User: The target is an 8-oxo-dGTP diphosphatase from Micromonosporaceae: MHVVVTGALVENGAVLLVHRRPTRRAYPDLWDLPGGHVEAGESELQALAREMREELGVHIVAESSSRLGDWHAGSGEDAVHVGVWQIGDWVGSPTNRAPDEHDDIAWVGISELSGLPLVHDDMAALVRSLREPDRLPRRDEARTAASPSGPEVHRCSPLRS

The starting design is a 63-residue minibinder: SDRDRLIRRLAEYIRERGVRSRGEGRRMVEARAERYDLSDDEIEELGSMVYSRFKELERRAAQ

Modelled complex:
Amino acid sequence: MHVVVTGALVENGAVLLVHRRPTRRAYPDLWDLPGGHVEAGESELQALAREMREELGVHIVAESSSRLGDWHAGSGEDAVHVGVWQIGDWVGSPTNRAPDEHDDIAWVGISELSGLPLVHDDMAALVRSLREPDRLPRRDEARTAASPSGPEVHRCSPLRS
Amino acid sequence: SDRDRLIRRLAEYIRERGVRSRGEGRRMVEARAERYDLSDDEIEELGSMVYSRFKELERRAAQ
């Protein structure tokens, strides 16, 4: 079984995606979350950090990172487990450090994801559920932010109403 | 170690500047990483300390 991790870097209502080269054997010409295989002796989080450095040139903040879920594909020796992580903060500015695998990287508005050819059908919905504040409220905004808290509705599950 | 003390001093300097956004914190860490030739591990440590400060300020602003 192969273990893969992917990470969602989210800022200003956008997520960072990579575009797989049309010449790739698997999932060619599709937009994906950056990531890669977990190596022997690595945890998923260790692999995530390494892949973000290798592919994008960024250093993730580990405690800002949380596991969102996973997918499984294939069977037998070809089975793949894909861990999906939210990355709340990092150091550096993403660049395409893996041009032989990806022919583009882009910040894509989360509301625009459903219009892209994505590697996984559920990616848009998963990423839309993510939000991290990018900045502290301004003093003026802090005054107004106290007004819009709606009633808290207790829910049995976060999956569906 | 001397490097550990440097990282703590850099984190304190950034804290005193009053980081207002994740982007501001990120740029300050990047500038120090370049200036002091920080290793990958040192960059991650400094980034973690700055992120923690931002989250603390965020919590206080929400009270």
């Amino acid at each position: 079984m192969h273990v893969v991790v992917t990470g969602a870097l989210v800022e200003n209502g956008a997520v960072l995606l990579v575009h797989r080269r049309p010449t790739r054997r698997a999932y060619p010409d599709l937009w994906d979350l950056p990531g890669g295989h977990v190596e022997a002796g690595e945890s998923e989080l260790q692999a995530l950090a390494r892949e973000m450095r290798e592919e994008l040139g960024v250093h993730i903040v580990a405690e800002s990172s949380s596991r969102l879920g996973d997918w499984h594909a294939g069977s037998g020796e070809d089975a793949v487990h894909v861990g999906v992580w939210q990355i709340g903060d990092w150091v550096g500015s993403p660049t395409n450090r893996a041009p032989d695998e990806h022919d583009d990287i882009a910040w894509v508005g989360i509301s625009e994801l459903s219009g892209l050819p994505l590697v996984h059908d559920d990616m848009a919905a998963l990423v839309r559920s993510l939000r991290e504040p990018d900045r502290l409220p301004r003093r003026d905004e802090a005054r107004t932010a106290a007004s819009p808290s709606g009633p808290e509705v207790h829910r049995c599950s976060p999956l569906r109403s | 170690s001397d490097r550990d003390r440097l990282i703590r001093r850099l984190a304190e300097y950034i804290r005193e500047r009053g980081v207002r956004s994740r982007g501001e914190g990120r740029r300050m860490v990047e500038a120090r990483a370049e200036r002091y030739d920080l290793s990958d591990d040192e960059i991650e440590e400094l980034g973690s300390m700055v992120y923690s400060r931002f989250k603390e300020l965020e919590r206080r602003a929400a009270q």

How does it sit on the target?

Expert: Its second and third helices lie against a surface made mostly of loops. All structures and binding effects here come from computation, not measurement.

On binder helix 2, Arg22 forms salt bridges with the target's Asp89 and Asp134, and Arg26 with its Glu11 and Asp89. On helix 3, Asp40 and Glu44 meet the target's Arg53 and His59, while Tyr51 rests on its Val61, Glu63, Ser64 and Asp89.

User: What does S21E/G23R do, where a loop enters helix 2?

Expert: Computed binding goes up, and this mutant becomes the current lead. Binder Glu21 lies against target Arg135, as the serine did, while Arg23 leans on target Glu11, which glycine hardly reached. The added contact may explain the gain, but neither swap is tested alone.

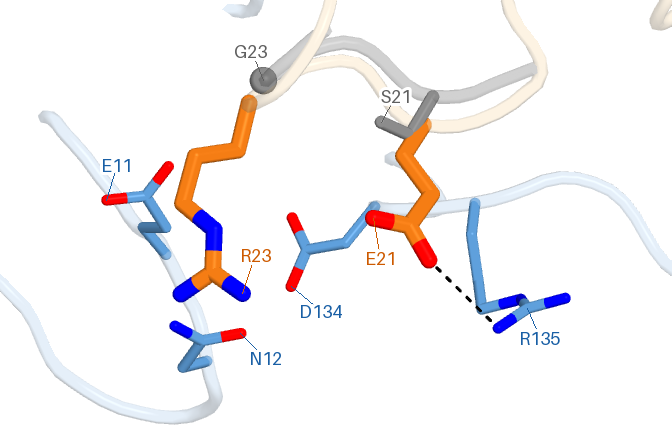
S21E/G23R, with old side chains in gray, new ones in orange and target Glu11, Asn12, Asp134 and Arg135 in blue. In every panel, a dashed line is a polar contact in that particular model; the description keeps to bonds found in a majority of the models.

User: And R26Y, in helix 2?

Expert: The predicted effect is strongly positive, so the swap is kept. Arg26 paired with target Glu11 and Asp89 and touched Trp90. Tyr26 instead sits against Val61, Asp89 and Val91 and hydrogen-bonds to Asp89. Its ring probably suits the nonpolar valines while its hydroxyl satisfies the acid. The binder shifts, and its Arg20 and Glu21 lose contacts.

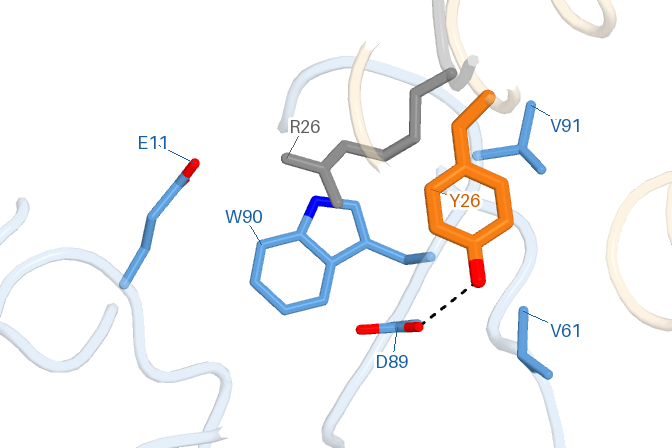
R26Y beside target Glu11, Val61, Asp89, Trp90 and Val91.

User: What about E24N/E44N, in helices 2 and 3?

Expert: Computed binding holds about level, and the current lead stays. Position 24 has no lasting contact either way. Asn44 gives up the salt bridge to target Arg53 and only grazes His59 and Ile60, while binder Tyr26 gains contact with target Trp90. That bridge seems dispensable, unless the other changes compensate.

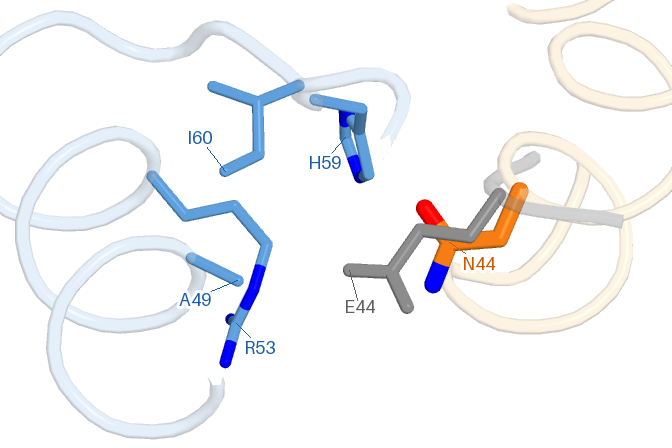
E44N with target Ala49, Arg53, His59 and Ile60.

User: And E24N alone?

Expert: The predicted effect is neutral, so the swap is dropped. Neither side chain engages the target steadily, which suggests that this charge matters little.

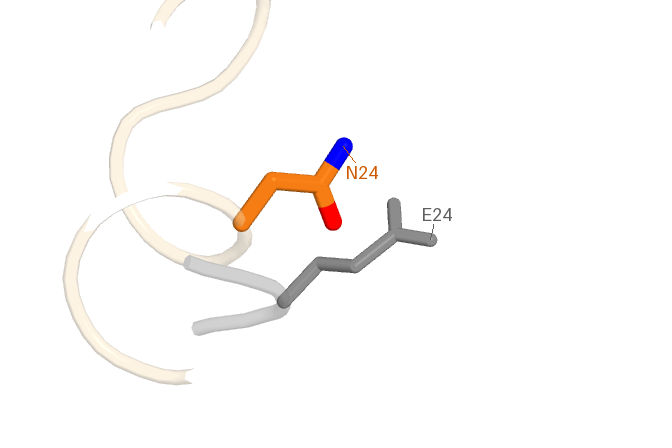
E24N, with no target residue near enough to draw.

User: How does R22W/E30L, both in helix 2, fare?

Expert: Computed binding falls sharply. In the current lead, Arg22 pairs with target Asp89 and hydrogen-bonds to the Asp134 backbone, and Glu30 touches target Gly92. The mutant cannot be placed reliably, so its contacts are unknown. Tryptophan cannot replace a salt bridge, a plausible cause, though Leu30 may contribute.

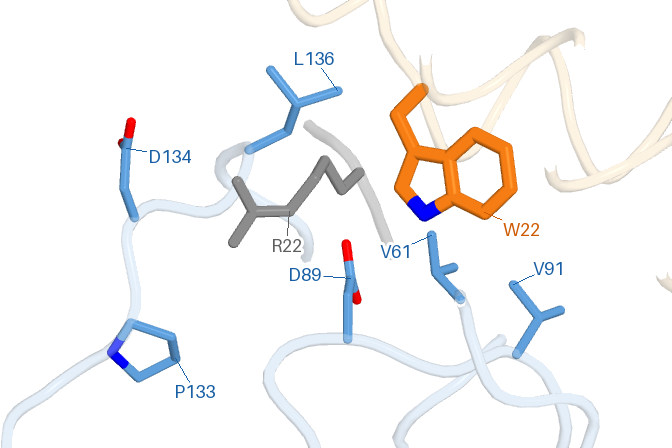
R22W among target Val61, Asp89, Val91, Pro133, Asp134 and Leu136.

User: What happens with R20N/R23H, in the loop and helix 2?

Expert: Computed binding hardly moves, and neither swap is kept. Arg20 only brushed target Leu136, so Asn20 has little to lose. His23 exchanges arginine's hydrogen bond to the target's Trp90 backbone for contact with Leu136, perhaps an even trade.

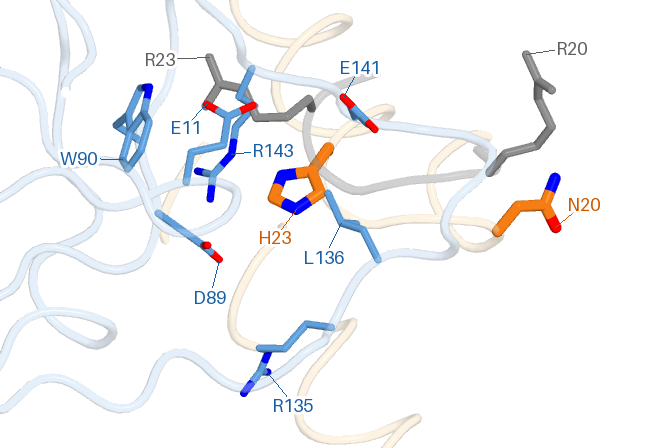
R20N/R23H with target Glu11, Asp89, Trp90, Arg135 and Leu136.

User: And Y51E/E58L, in helix 3?

Expert: The predicted effect is strongly negative, with no dependable pose. Tyr51 covered target Val61, Glu63, Ser64 and Asp89, and glutamate would replace that broad ring with a negative charge beside two acids. Leu58 removes a charge near target Asp134, which looks harmless. Y51E is therefore the likelier cause, though it is not isolated.

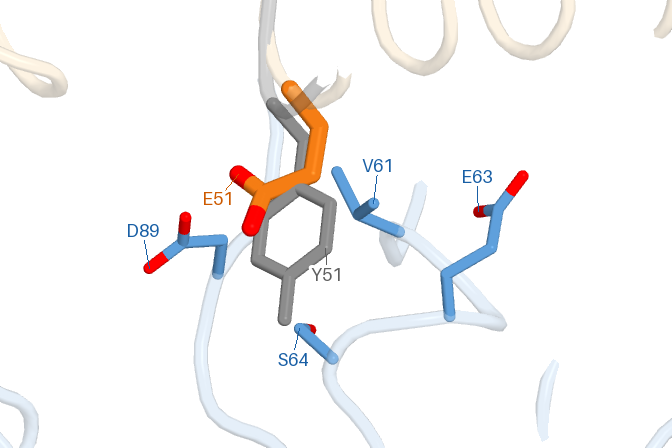
Y51E laid onto the earlier design's pose, with target Val61, Glu63, Ser64 and Asp89.

User: What does E30A/S52R do, across helices 2 and 3?

Expert: Computed binding rises, making this the current lead. Ser52 had no stable partner, whereas the longer, positive Arg52 forms a salt bridge with target Glu63. Ala30 loses glutamate's contact with target Gly92 and just skims Val91, while binder Tyr26 picks up target Trp90. The new bridge is a plausible reason, but either swap could contribute.

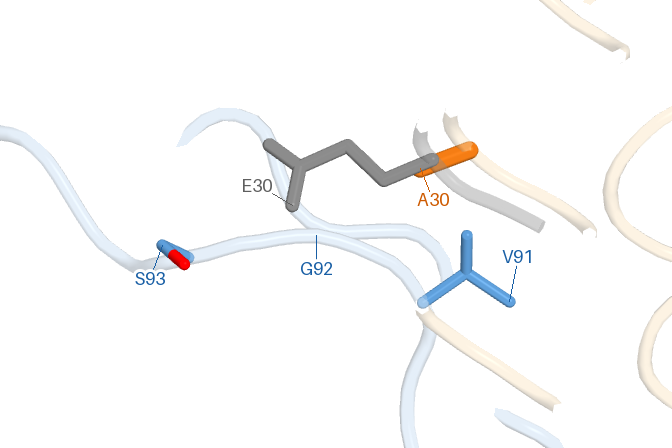
E30A next to target Val91, Gly92 and Ser93.

User: What about R22E/R23D, in helix 2?

Expert: Computed binding drops steeply, and no trustworthy pose emerges. In the current lead, Arg22 pairs with target Asp89, and Arg23 pairs with target Glu11 while resting on Trp90. Reversing both charges probably turns attraction into repulsion.

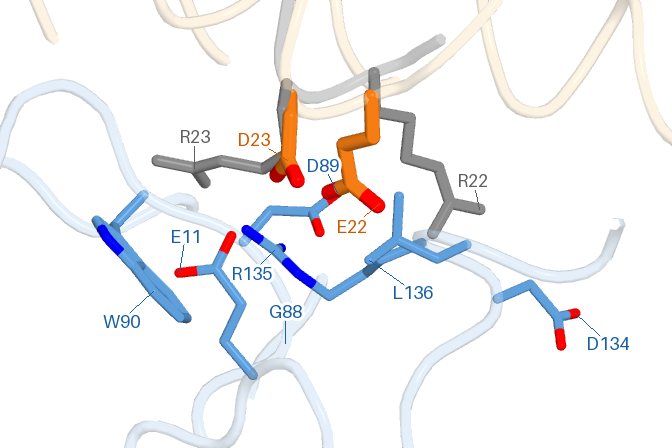
R22E/R23D laid onto the earlier design's pose, near target Glu11, Asp89, Trp90 and Asp134.

User: And R5E, in helix 1?

Expert: Predicted binding is essentially unchanged, so Arg5 stays. Neither residue keeps any contact with the target, which presumably explains why this reversal is tolerated.

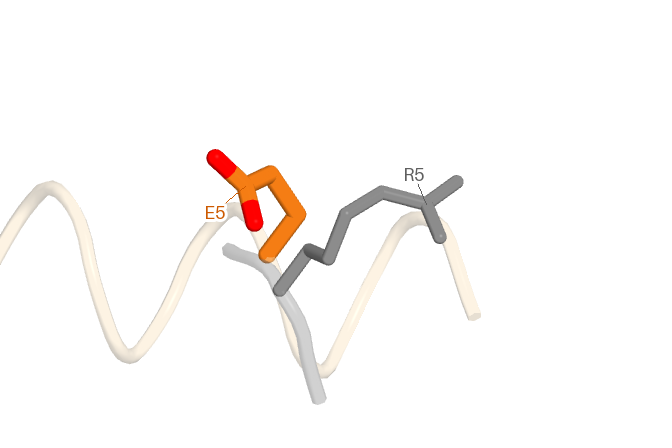
R5E, with no target residue within drawing range.

User: How about E21I/R22E, at the start of helix 2?

Expert: This mutant has a large negative predicted effect. Ile21 loses glutamate's salt bridge to target Arg138, and Glu22 sets a like charge beside target Asp89, arginine's former partner. The binder moves, and its Arg23 and Tyr26 come off target Trp90. Every mutant lacking Arg22 fares badly, which suggests it matters, although each carries a second swap.

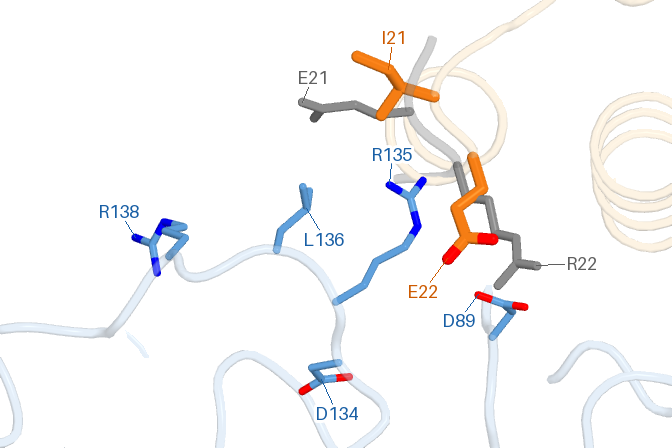
E21I/R22E with target Asp89, Asp134, Arg135, Leu136 and Arg138.

User: What comes of E21Q/A30Y, in the loop and helix 2?

Expert: Computed binding goes down. Tyr30 reaches target Val91 and Gly92 more fully than alanine, but neutral Gln21 loses the bridge to target Arg138. The pose shifts, and binder Arg22 lets go of the target's Asp134 backbone. The lost charge, the added bulk or both could be responsible.

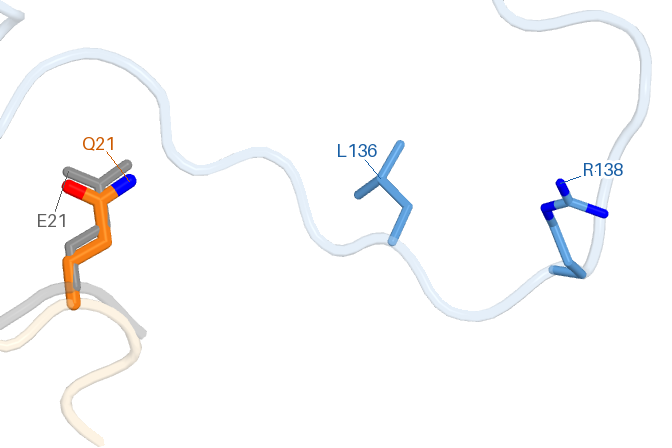
E21Q near target Leu136 and Arg138.

User: And R23L/D40S, in helices 2 and 3?

Expert: The predicted effect is negative. Leu23 loses arginine's hold on target Glu11 and Trp90 and merely grazes Arg160. Ser40 keeps aspartate's hydrogen bond to target His59 but not its bridge to Arg53. As the binder shifts, its Arg22 and Tyr26 also lose contacts. Removing two charge pairs is a likely cause, though their shares are unknown.

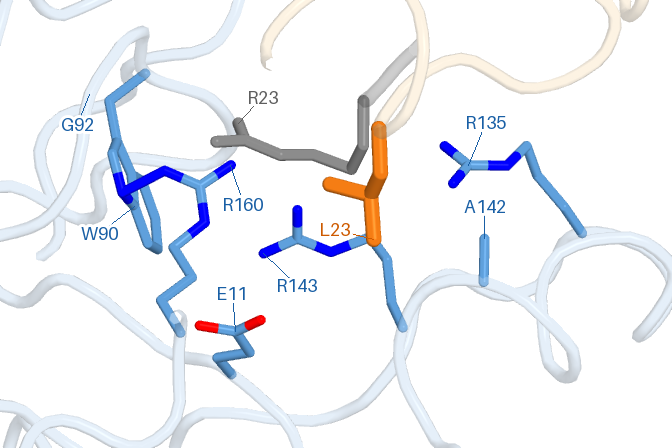
R23L with target residues including Glu11, Trp90 and Arg160.

User: What does G25P do, within helix 2?

Expert: Computed binding plunges, and the mutant has no reliable placement. Gly25 makes no steady target contact, so contacts do not explain this. Proline lacks a backbone amide hydrogen and may distort the helix carrying Arg22, Arg23 and Tyr26.

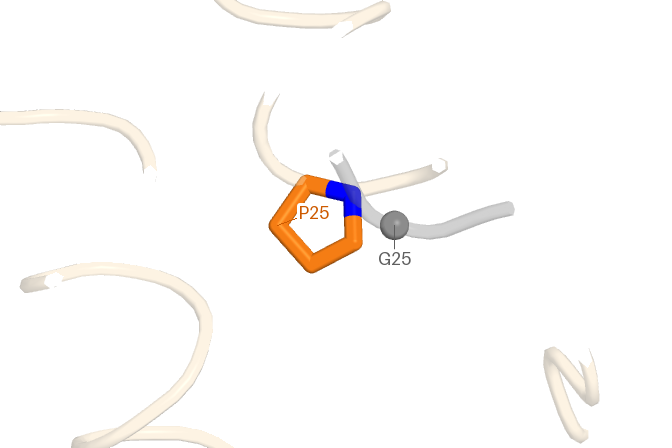
G25P laid onto the earlier design's pose, with no target residue close enough to show.

User: And R23K, in the same helix?

Expert: Computed binding stays about the same, and the current lead keeps arginine. Despite a shifted pose, Lys23 preserves the bridge to target Glu11, though not the contact with Trp90. Positive charge appears sufficient here.

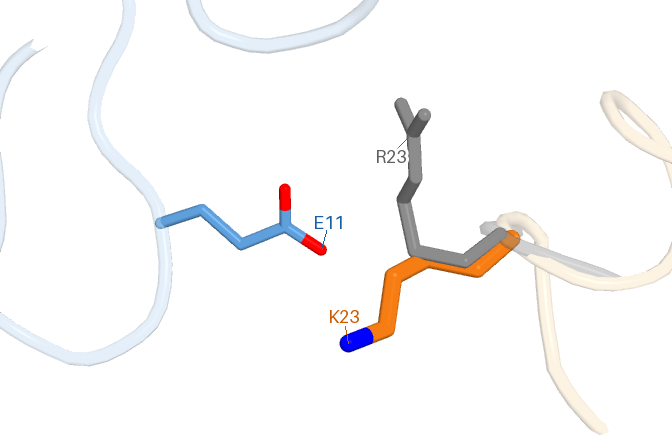
R23K and target Glu11, with the old binder laid onto the new pose.

User: What about Y26R/S48K, in helices 2 and 3?

Expert: Computed binding goes far down. Arg26 bridges to target Glu11 and Asp89 but abandons Val61 and Val91, and Lys48 touches target Glu63 without serine's hydrogen bond. In the shifted pose, binder Arg22 and Arg23 find other contacts, but Arg22 loses its bonds to target Asp89 and Asp134. The earlier gain from R26Y alone points to the missing tyrosine, though Lys48 may add to the loss.

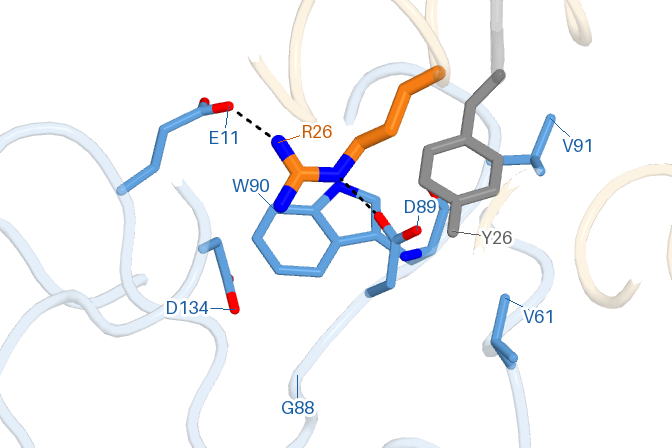
Y26R among target Glu11, Val61, Gly88, Asp89, Trp90, Val91 and Asp134.

User: Which design is best overall?

Expert: The one carrying S21E/G23R/R26Y/E30A/S52R, with a confidently modelled interface and computed binding far above the start: SDRDRLIRRLAEYIRERGVRERREGYRMVAARAERYDLSDDEIEELGSMVYRRFKELERRAAQ

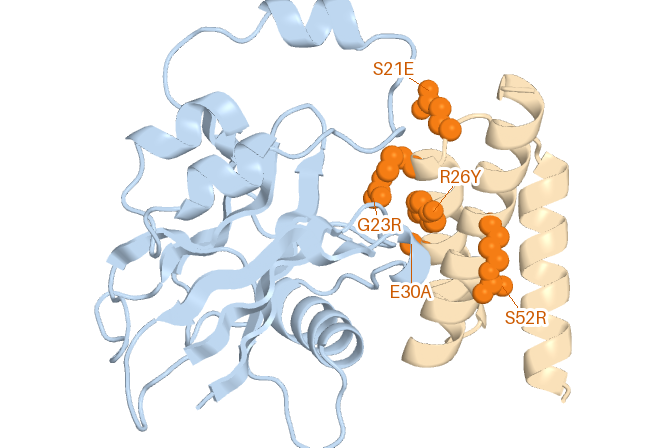
The final complex, with the target pale blue, the binder pale orange and side chains that differ from the start as orange spheres.

User: So what does this target want from a binder?

Expert: The predictions favor aromatic rings surrounded by matched charges. Binder Tyr26 has the clearest support, covering target Val61, Trp90 and Val91 and hydrogen-bonding to Asp89. Tyr51 also covers target Val61, while the nonpolar Val29 and Ile43 sit against target Val91.

Around them, the favored design has positive side chains at 22, 23 and 52, facing target Asp89, Glu11 and Glu63, and acids at 21 and 40, facing target Arg138 and Arg53. Most of that evidence comes from paired swaps. Position 23 accepts lysine and, in an earlier lead, histidine, while 5, 20, 24 and 44 tolerate the swaps tried.

The predictions argue against acids at 22 or 51, proline at 25, and trading the tyrosine at 26 for arginine, even though arginine makes salt bridges there.